Shaping a minibinder against an AAA ATPase

The surface this binder covers on the AAA ATPase of Halococcus thailandensis takes in an extended loop, one face of the following helix and the start of another helix. The binder, 68 residues long, lays its first two helices across it.

Target sequence: MLRTGRFSEKIEVPPPAADTRIALFDAHLSAPVDGIDPEAIGARTDGFVASDMANVAERSARKAMQRAKSETGSGEVTQQDVMEAVSEVDSGQ

Starting binder: MTREEIIDTLFDEALKKAEAYKEKAKEYPEEAKEGLLVWIKSLQIIKEKEPGYSKETLEKLIKIYEEL

A model of the two together, with the target as the first chain:
């Protein structure tokens, strides 16, 4: 019997609030940005924990770097990069 | 938000999360350790990028982590 009383005895650490999620994203982002809307990031990441926000930042930077390698961009992270990264993390990819 | 405000927000929230993970560790110690470690890594990244910030908060989180 692995688990009993799961819903009533589990202690959950609440996920960070929107301002904190935006701050986590910015702290973990290793690439420059062009036209990022931080409020949209907060609005689309309800329930994301700290590791999710780090993952979003890493994926965003990777997308920008791939564009720079293919000479279709300057290596700056765009809002589209971020929203795609959010969707990927949200879906478990 | 300014860079300084971002970092101050994260330091304040990291302390709140560390206290919450101490409570979680009473029943779920491995999950609490994993959760707190992400915050420790976040603060380590900031400390490396912004060495002018005090490492007191990071040291507090590490002490809490070691006691979980």
């Amino acid at each position: 019997m692995l688990r009993t009383g799961r819903f009533s005895e589990k202690i959950e650490v609440p996920p960070p609030a929107a301002d904190t999620r935006i701050a986590l994203f910015d702290a973990h982002l290793s690439a420059p940005v062009d036209g990022i809307d931080p409020e949209a990031i907060g609005a689309r990441t309800d329930g994301f924990v700290a590791s999710d926000m780090a993952n979003v930042a890493e994926r965003s930077a990777r997308k920008a770097m791939q564009r720079a390698k293919s000479e279709t961009g300057s290596g700056e992270v765009t809002q589209q990069d971020v929203m795609e990264a959010v969707s990927e993390v949200d879906s478990g990819q | 938000m300014t860079r300084e405000e971002i970092i101050d927000t994260l330091f304040d929230e990291a302390l709140k999360k560390a206290e919450a993970y101490k409570e979680k560790a009473k029943e779920y110690p491995e999950e609490a350790k994993e959760g707190l470690l992400v915050w420790i890594k976040s603060l380590q990244i900031i400390k490396e990028k912004e060495p002018g910030y005090s490492k007191e908060t990071l040291e507090k989180l590490i002490k809490i982590y070691e006691e979980l």

Every structure and binding outcome here is computed, and nothing has been measured. Each round is compared with the baseline, the leading design at that point.

1. Is predicted binding lost with p.Thr9His and p.Tyr28Phe? On the binder's first helix, Thr9 grazes target Thr20, while Tyr28, in a loop, brushes target Arg3 and Ile11. No, predicted binding improves, and both substitutions enter the baseline. His9 hydrogen-bonds to target Thr20, and Phe28 settles against target Ile11. A longer polar side chain and a less polar ring plausibly suit those partners, though their contributions cannot be separated.

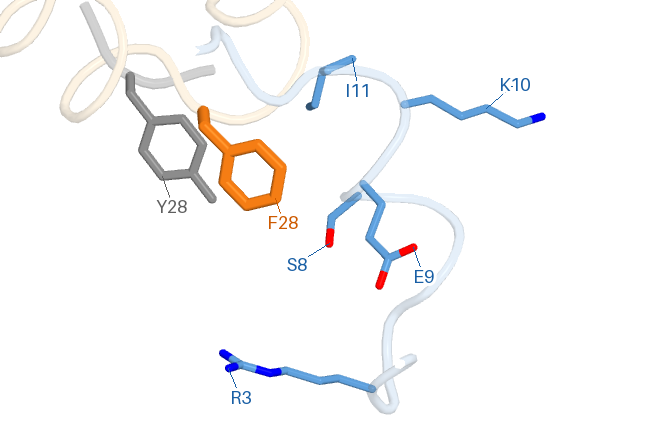
Binder p.Tyr28Phe near target Arg3 and Ile11, with the old side chain gray, the new one orange and target residues blue. Each close-up shows one of several predicted models, with close polar atoms joined by dashes; only those that persist from model to model count as bonds in the text.

2. Binder Tyr21 rests against target Val13, and Ile46, on the second helix, against target Ala27 and His28. Would a variant with p.Tyr21Lys and p.Ile46Thr bind better or worse? Much worse, by prediction, and no reliable complex emerges. Both substitutions give up nonpolar surface at the interface, so either could be responsible.

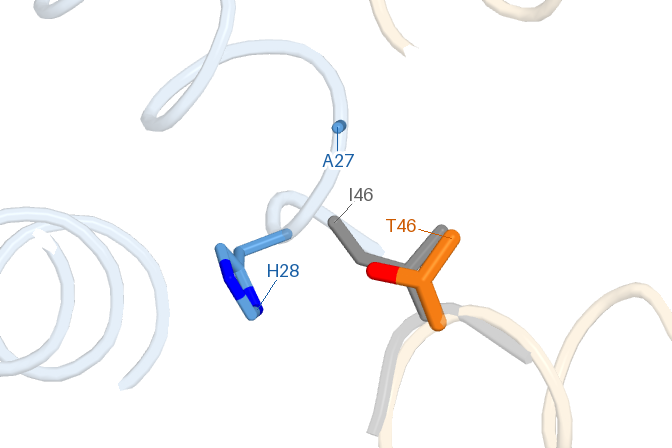
Binder p.Ile46Thr laid onto the baseline pose, beside target Ala27 and His28.

3. What happens to affinity with p.Glu23Arg and p.Ser42Arg? Binder Glu23 only skims target Ile11, and Ser42 hydrogen-bonds to target His28. Predicted affinity falls sharply, and the binder's placement becomes uncertain. Arginine may be too large for the space serine occupies, but the charge reversal at 23 could also matter.

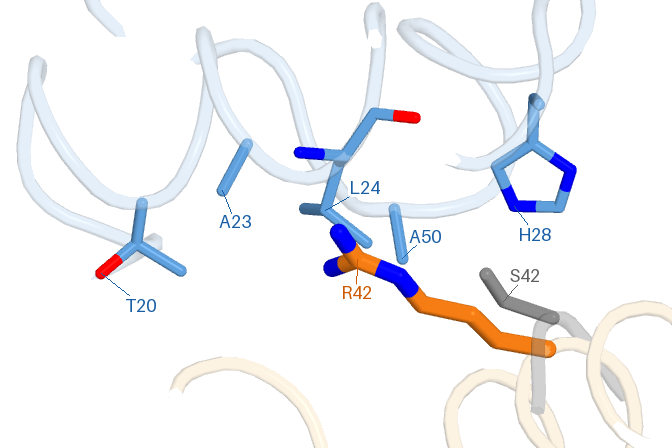
Binder p.Ser42Arg laid onto the baseline pose, near target Leu24, His28 and Ala50.

4. Binder Val38, on the second helix, nestles against target Val49, Ala50 and Ser51. Is binding lost with p.Val38Phe? Yes, predicted binding declines steeply. Phe38 makes only glancing contact with target Ala50 and Ser51, and binder Lys24 loses its salt bridge to target Glu12. The ring probably cannot fit where the compact valine does.

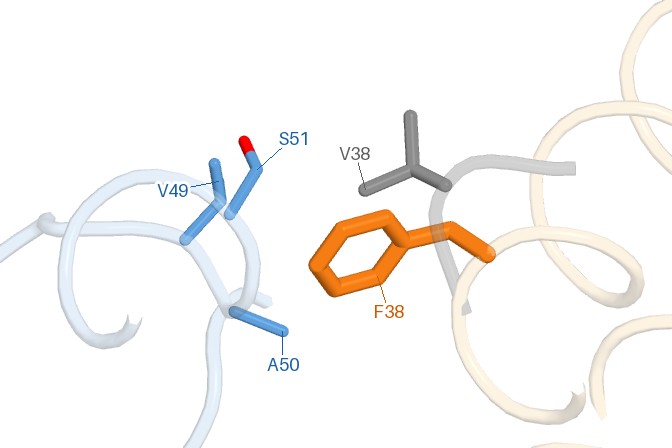
Binder p.Val38Phe beside target Val49, Ala50 and Ser51.

5. Do p.Ser42His and p.Ile45Asn make a better or worse binder? Both original residues meet target His28, Ser42 through a hydrogen bond and Ile45 through nonpolar contact. The prediction is far worse, with no dependable binding arrangement. A ring at 42 may crowd the target histidine, while asparagine at 45 would offer it a less hydrophobic neighbor.

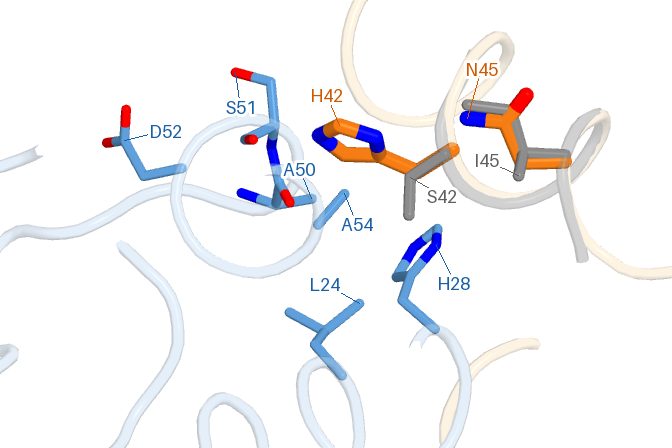
Binder p.Ser42His and p.Ile45Asn laid onto the baseline pose, near target Leu24 and His28.

6. On the binder's first helix, Ile6 lies against target Ala23 and Asp26, and Glu13 against target Thr20. How does affinity respond to p.Ile6Met and p.Glu13Leu? Modelled affinity drops a long way, and the complex is too uncertain to read contacts from. Methionine lacks isoleucine's branched shape and leucine removes a charge, but which matters is unresolved.

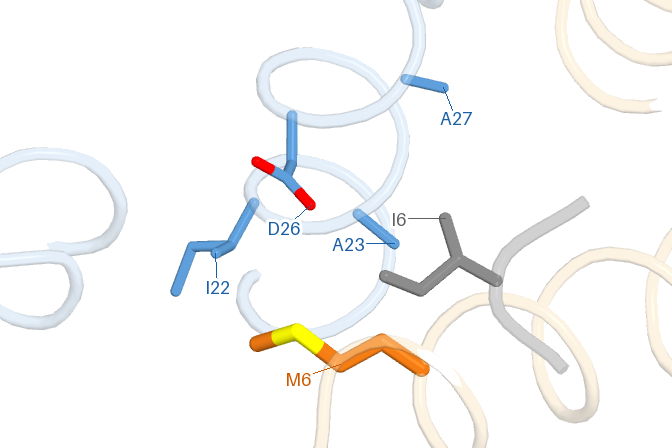
Binder p.Ile6Met beside target Ala23 and Asp26.

7. Does binding suffer with p.Leu10Phe and p.Glu27Trp? Binder Leu10 sits against target Ala23 and Leu24, while Glu27 has no consistent partner. Yes, predicted binding suffers badly. Phe10 keeps those neighbors and adds target Thr20, and Trp27 reaches target Ile11, but binder Arg3 loses its hydrogen bonds to the backbone of target Asp26 and Ala27. The extra bulk may disturb how the helix sits, despite the added contacts.

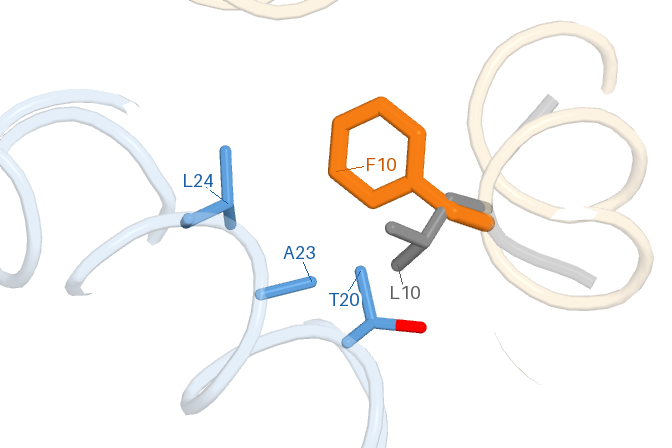
Binder p.Leu10Phe near target Thr20, Ala23 and Leu24, with the old binder laid onto the new pose.

8. Binder Lys24 lies along target Ile11 and Val13 and forms a salt bridge with target Glu12. Is the p.Lys24Leu variant a stronger or weaker binder? Weaker, the prediction says. Leu24 touches target Ser8, Glu12 and Val13, and new hydrogen bonds appear elsewhere, but the salt bridge and the Ile11 contact are gone. Lysine likely suits this loop because it offers both a nonpolar stem and a charged tip.

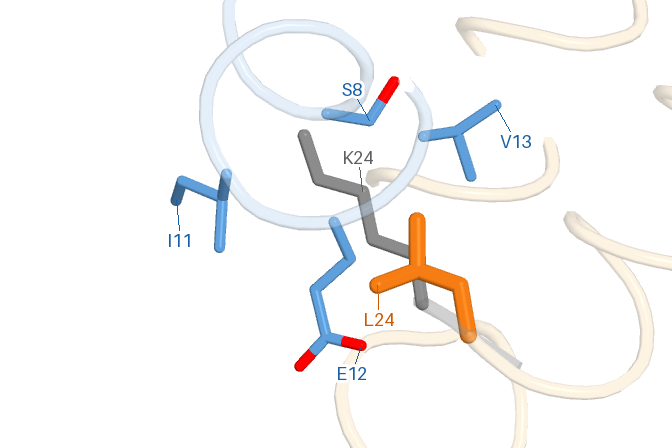
Binder p.Lys24Leu among target Ser8, Ile11, Glu12 and Val13.

9. What does p.Leu10Glu do to affinity? The binder's leucine here covers target Ala23 and Leu24. Predicted affinity plunges, leaving no trustworthy pose. This lone substitution puts a carboxylate against a hydrophobic patch, where it would probably shed water without finding a compensating partner.

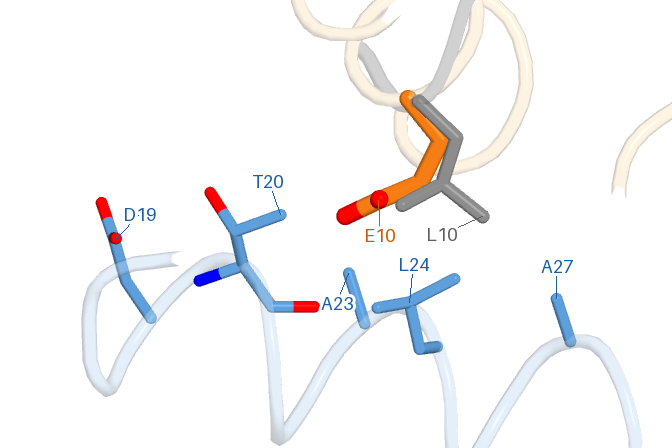
Binder p.Leu10Glu laid onto the baseline pose, facing target Ala23 and Leu24.

10. Is binding lost with p.Tyr21Lys alone, which replaces the binder ring resting on target Val13? Yes, predicted binding declines severely, and the binder finds no convincing position. This substitution is therefore enough to account for round 2, leaving the effect of p.Ile46Thr unknown. A broad ring presumably covers the valine better than a flexible, charged chain.

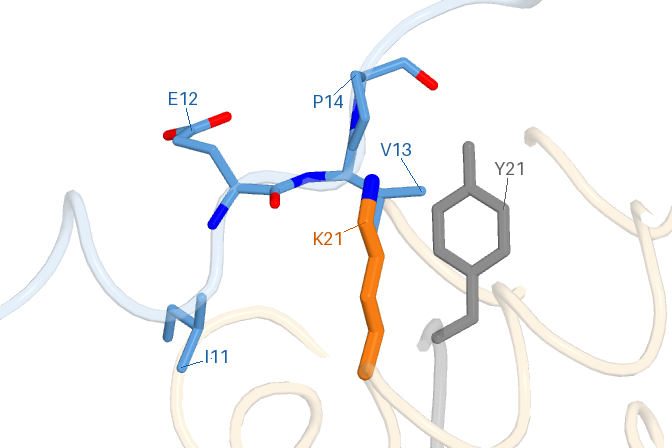
Binder p.Tyr21Lys laid onto the baseline pose, near target Val13 and Pro14.

11. Binder His9 hydrogen-bonds to target Thr20, and Leu10 meets target Ala23 and Leu24. Would p.His9Ser with p.Leu10Lys bind better or worse? Far worse in the model, which cannot place the binder with any assurance. Together with round 9, this suggests that position 10 rejects either charge, although shortening residue 9 may contribute.

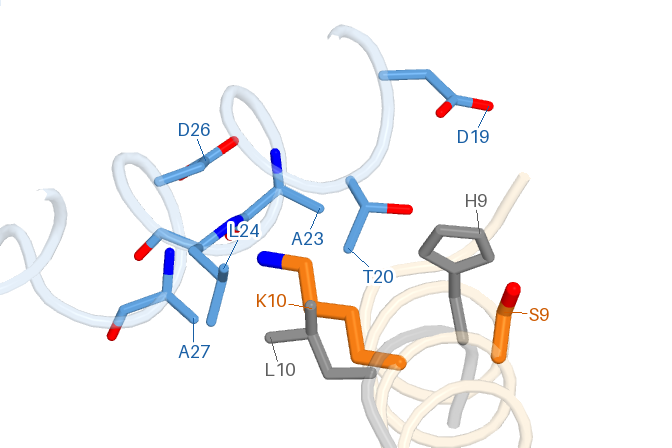
Binder p.His9Ser and p.Leu10Lys laid onto the baseline pose, near target Thr20, Ala23 and Leu24.

12. What happens to affinity when p.Ser42Thr replaces the binder serine that hydrogen-bonds to target His28? Predicted affinity rises, and Thr42 joins the baseline. It keeps the hydrogen bond and adds close contact with target Leu24 and His28. The pose shifts, drawing binder His9 against target Thr20 and releasing binder Arg3 from target Asp26 and Ala27. One extra methyl group seems to fill a space that arginine or histidine may overfill.

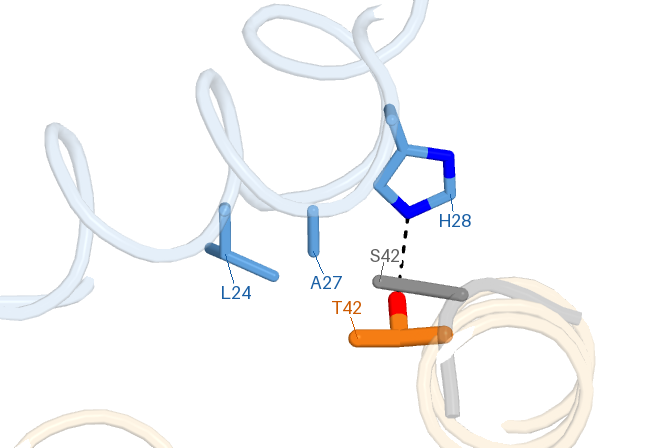
Binder p.Ser42Thr near target Leu24, Ala27 and His28, with the old binder laid onto the new pose.

13. Is binding lost with p.His9Arg and p.Lys49Arg? Binder His9 touches and hydrogen-bonds to target Thr20, and Lys49 bonds to the backbone of target Ala27. No, predicted binding is roughly preserved, and the baseline stays. Arg9 trades Thr20 for a salt bridge with target Asp19, and Arg49 adds a bond to the backbone of target Leu29. Binder Lys24 and Glu27 lose touch with target Ile11, so gains and losses may cancel.

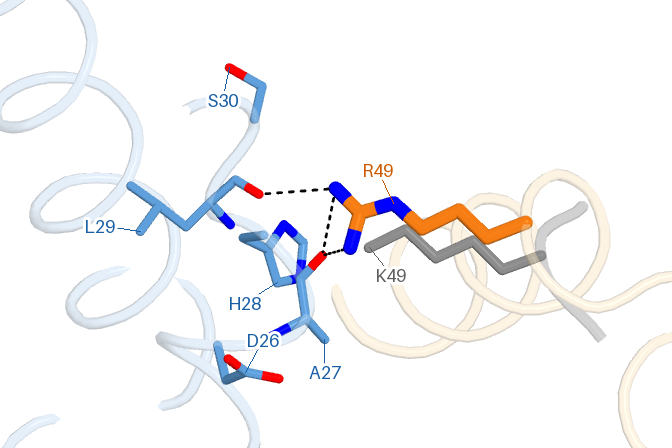
Binder p.Lys49Arg near target Ala27, His28 and Leu29.

14. Binder Lys41 has no lasting target contact, while Ile45 leans on target His28. Do p.Lys41Met and p.Ile45His give better or worse binding? Computed binding is much worse. Met41 also finds no steady partner, and His45 only grazes target Ala27 and His28. As in round 5, losing the isoleucine is a plausible cause, though neither round isolates it.

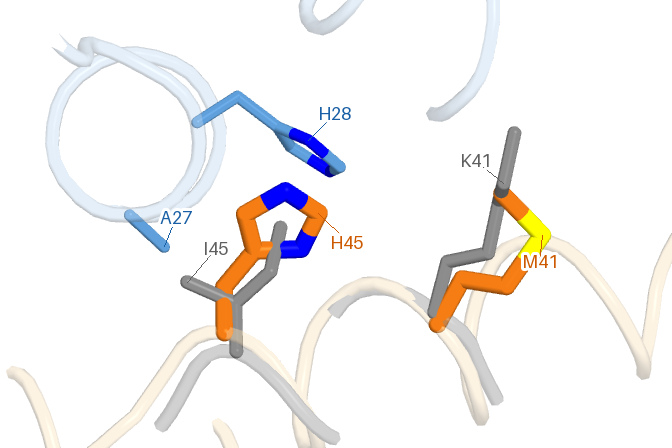
Binder p.Lys41Met and p.Ile45His, with target Ala27 and His28.

15. Where does affinity go with p.Lys17Phe and p.Trp39Tyr? Binder Lys17 lies against target Val13, and Trp39 against target Leu24 and Ala50. Predicted affinity falls heavily. Phe17 meets target Pro15 and Pro16 instead, Tyr39 keeps the tryptophan's partners, and binder His9 loses target Thr20. Less cover on the valine or a smaller ring at 39 could each loosen the fit.

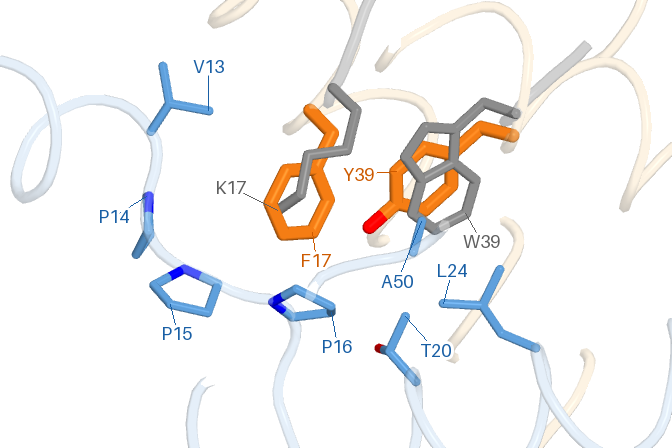
Binder p.Lys17Phe and p.Trp39Tyr near target Val13, Pro15, Pro16, Leu24 and Ala50.

16. Binder Val38 now contacts target Ala50 and Ser51, and Lys41 still has no regular partner. Is binding lost with p.Val38Ile and p.Lys41Arg? No, predicted binding stays about level, and neither substitution is kept. Ile38 retains both contacts, and Arg41 makes no steady ones. Position 38 apparently accepts a slightly larger branched side chain, in contrast to the ring in round 4.

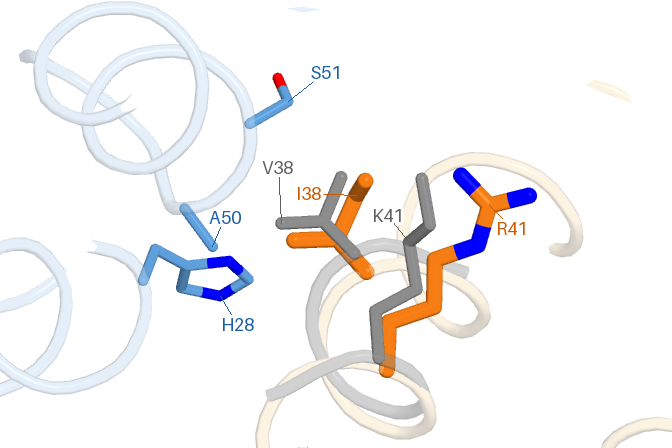
Binder p.Val38Ile and p.Lys41Arg, with target His28, Ala50 and Ser51.

17. Would p.His9Ile with p.Phe11Tyr bind better or worse? Binder His9 rests against target Thr20 and hydrogen-bonds to it, while Phe11 has no stable target contact. Better, by prediction, and both are kept. Ile9 gives up the hydrogen bond and fits against target Asp19 and Thr20, and binder Met1 gains target Ile22 and Ala23, though Thr42 loses target Leu24. Snugger packing may explain the gain, but Tyr11 could help indirectly despite staying clear of the target.

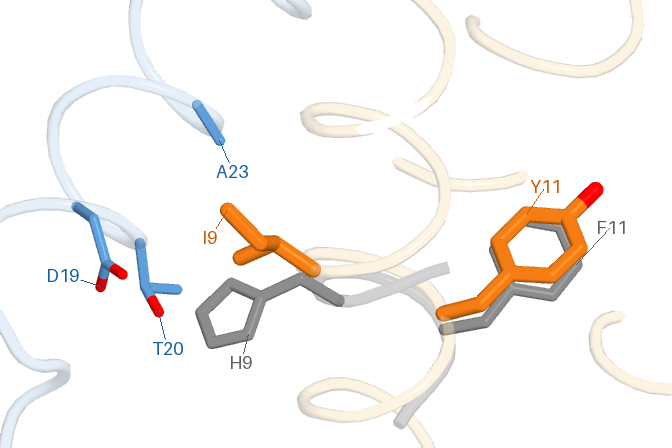
Binder p.His9Ile and p.Phe11Tyr, with target Asp19, Thr20 and Ala23.

The round 17 design is the best overall, with a confidently modelled interface and far stronger predicted binding than the start. It differs from the starting binder by p.Thr9Ile, p.Phe11Tyr, p.Tyr28Phe and p.Ser42Thr.

Final binder: MTREEIIDILYDEALKKAEAYKEKAKEFPEEAKEGLLVWIKTLQIIKEKEPGYSKETLEKLIKIYEEL

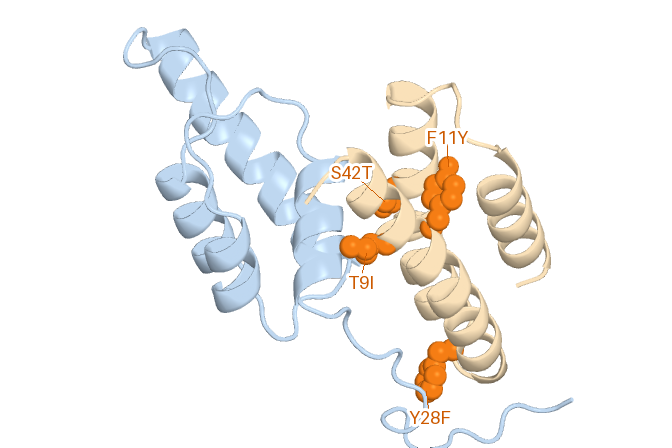
The final complex, with the target pale blue, the binder pale orange and side chains that differ from the start as orange spheres.

What does this target want? Along its helix, the predictions favor leucine at binder position 10 against target Ala23 and Leu24, and a small hydroxyl-bearing residue at 42 for target His28, with threonine ahead of serine. Position 38 takes valine or isoleucine against target Ala50 and Ser51. Along the target's loop, they favor tyrosine at binder position 21 over target Val13, and lysine at 24 to pair with target Glu12.

Evidence from paired substitutions is less certain, but supports keeping binder Ile6, Glu13, Lys17, Phe28, Trp39 and Ile45. Position 9 is more accommodating, with isoleucine in the top design. The predictions argue against charge at 10, lysine at 21, leucine at 24 and a ring at 38, and more tentatively against extra bulk at 10 or 42 and polar residues at 45.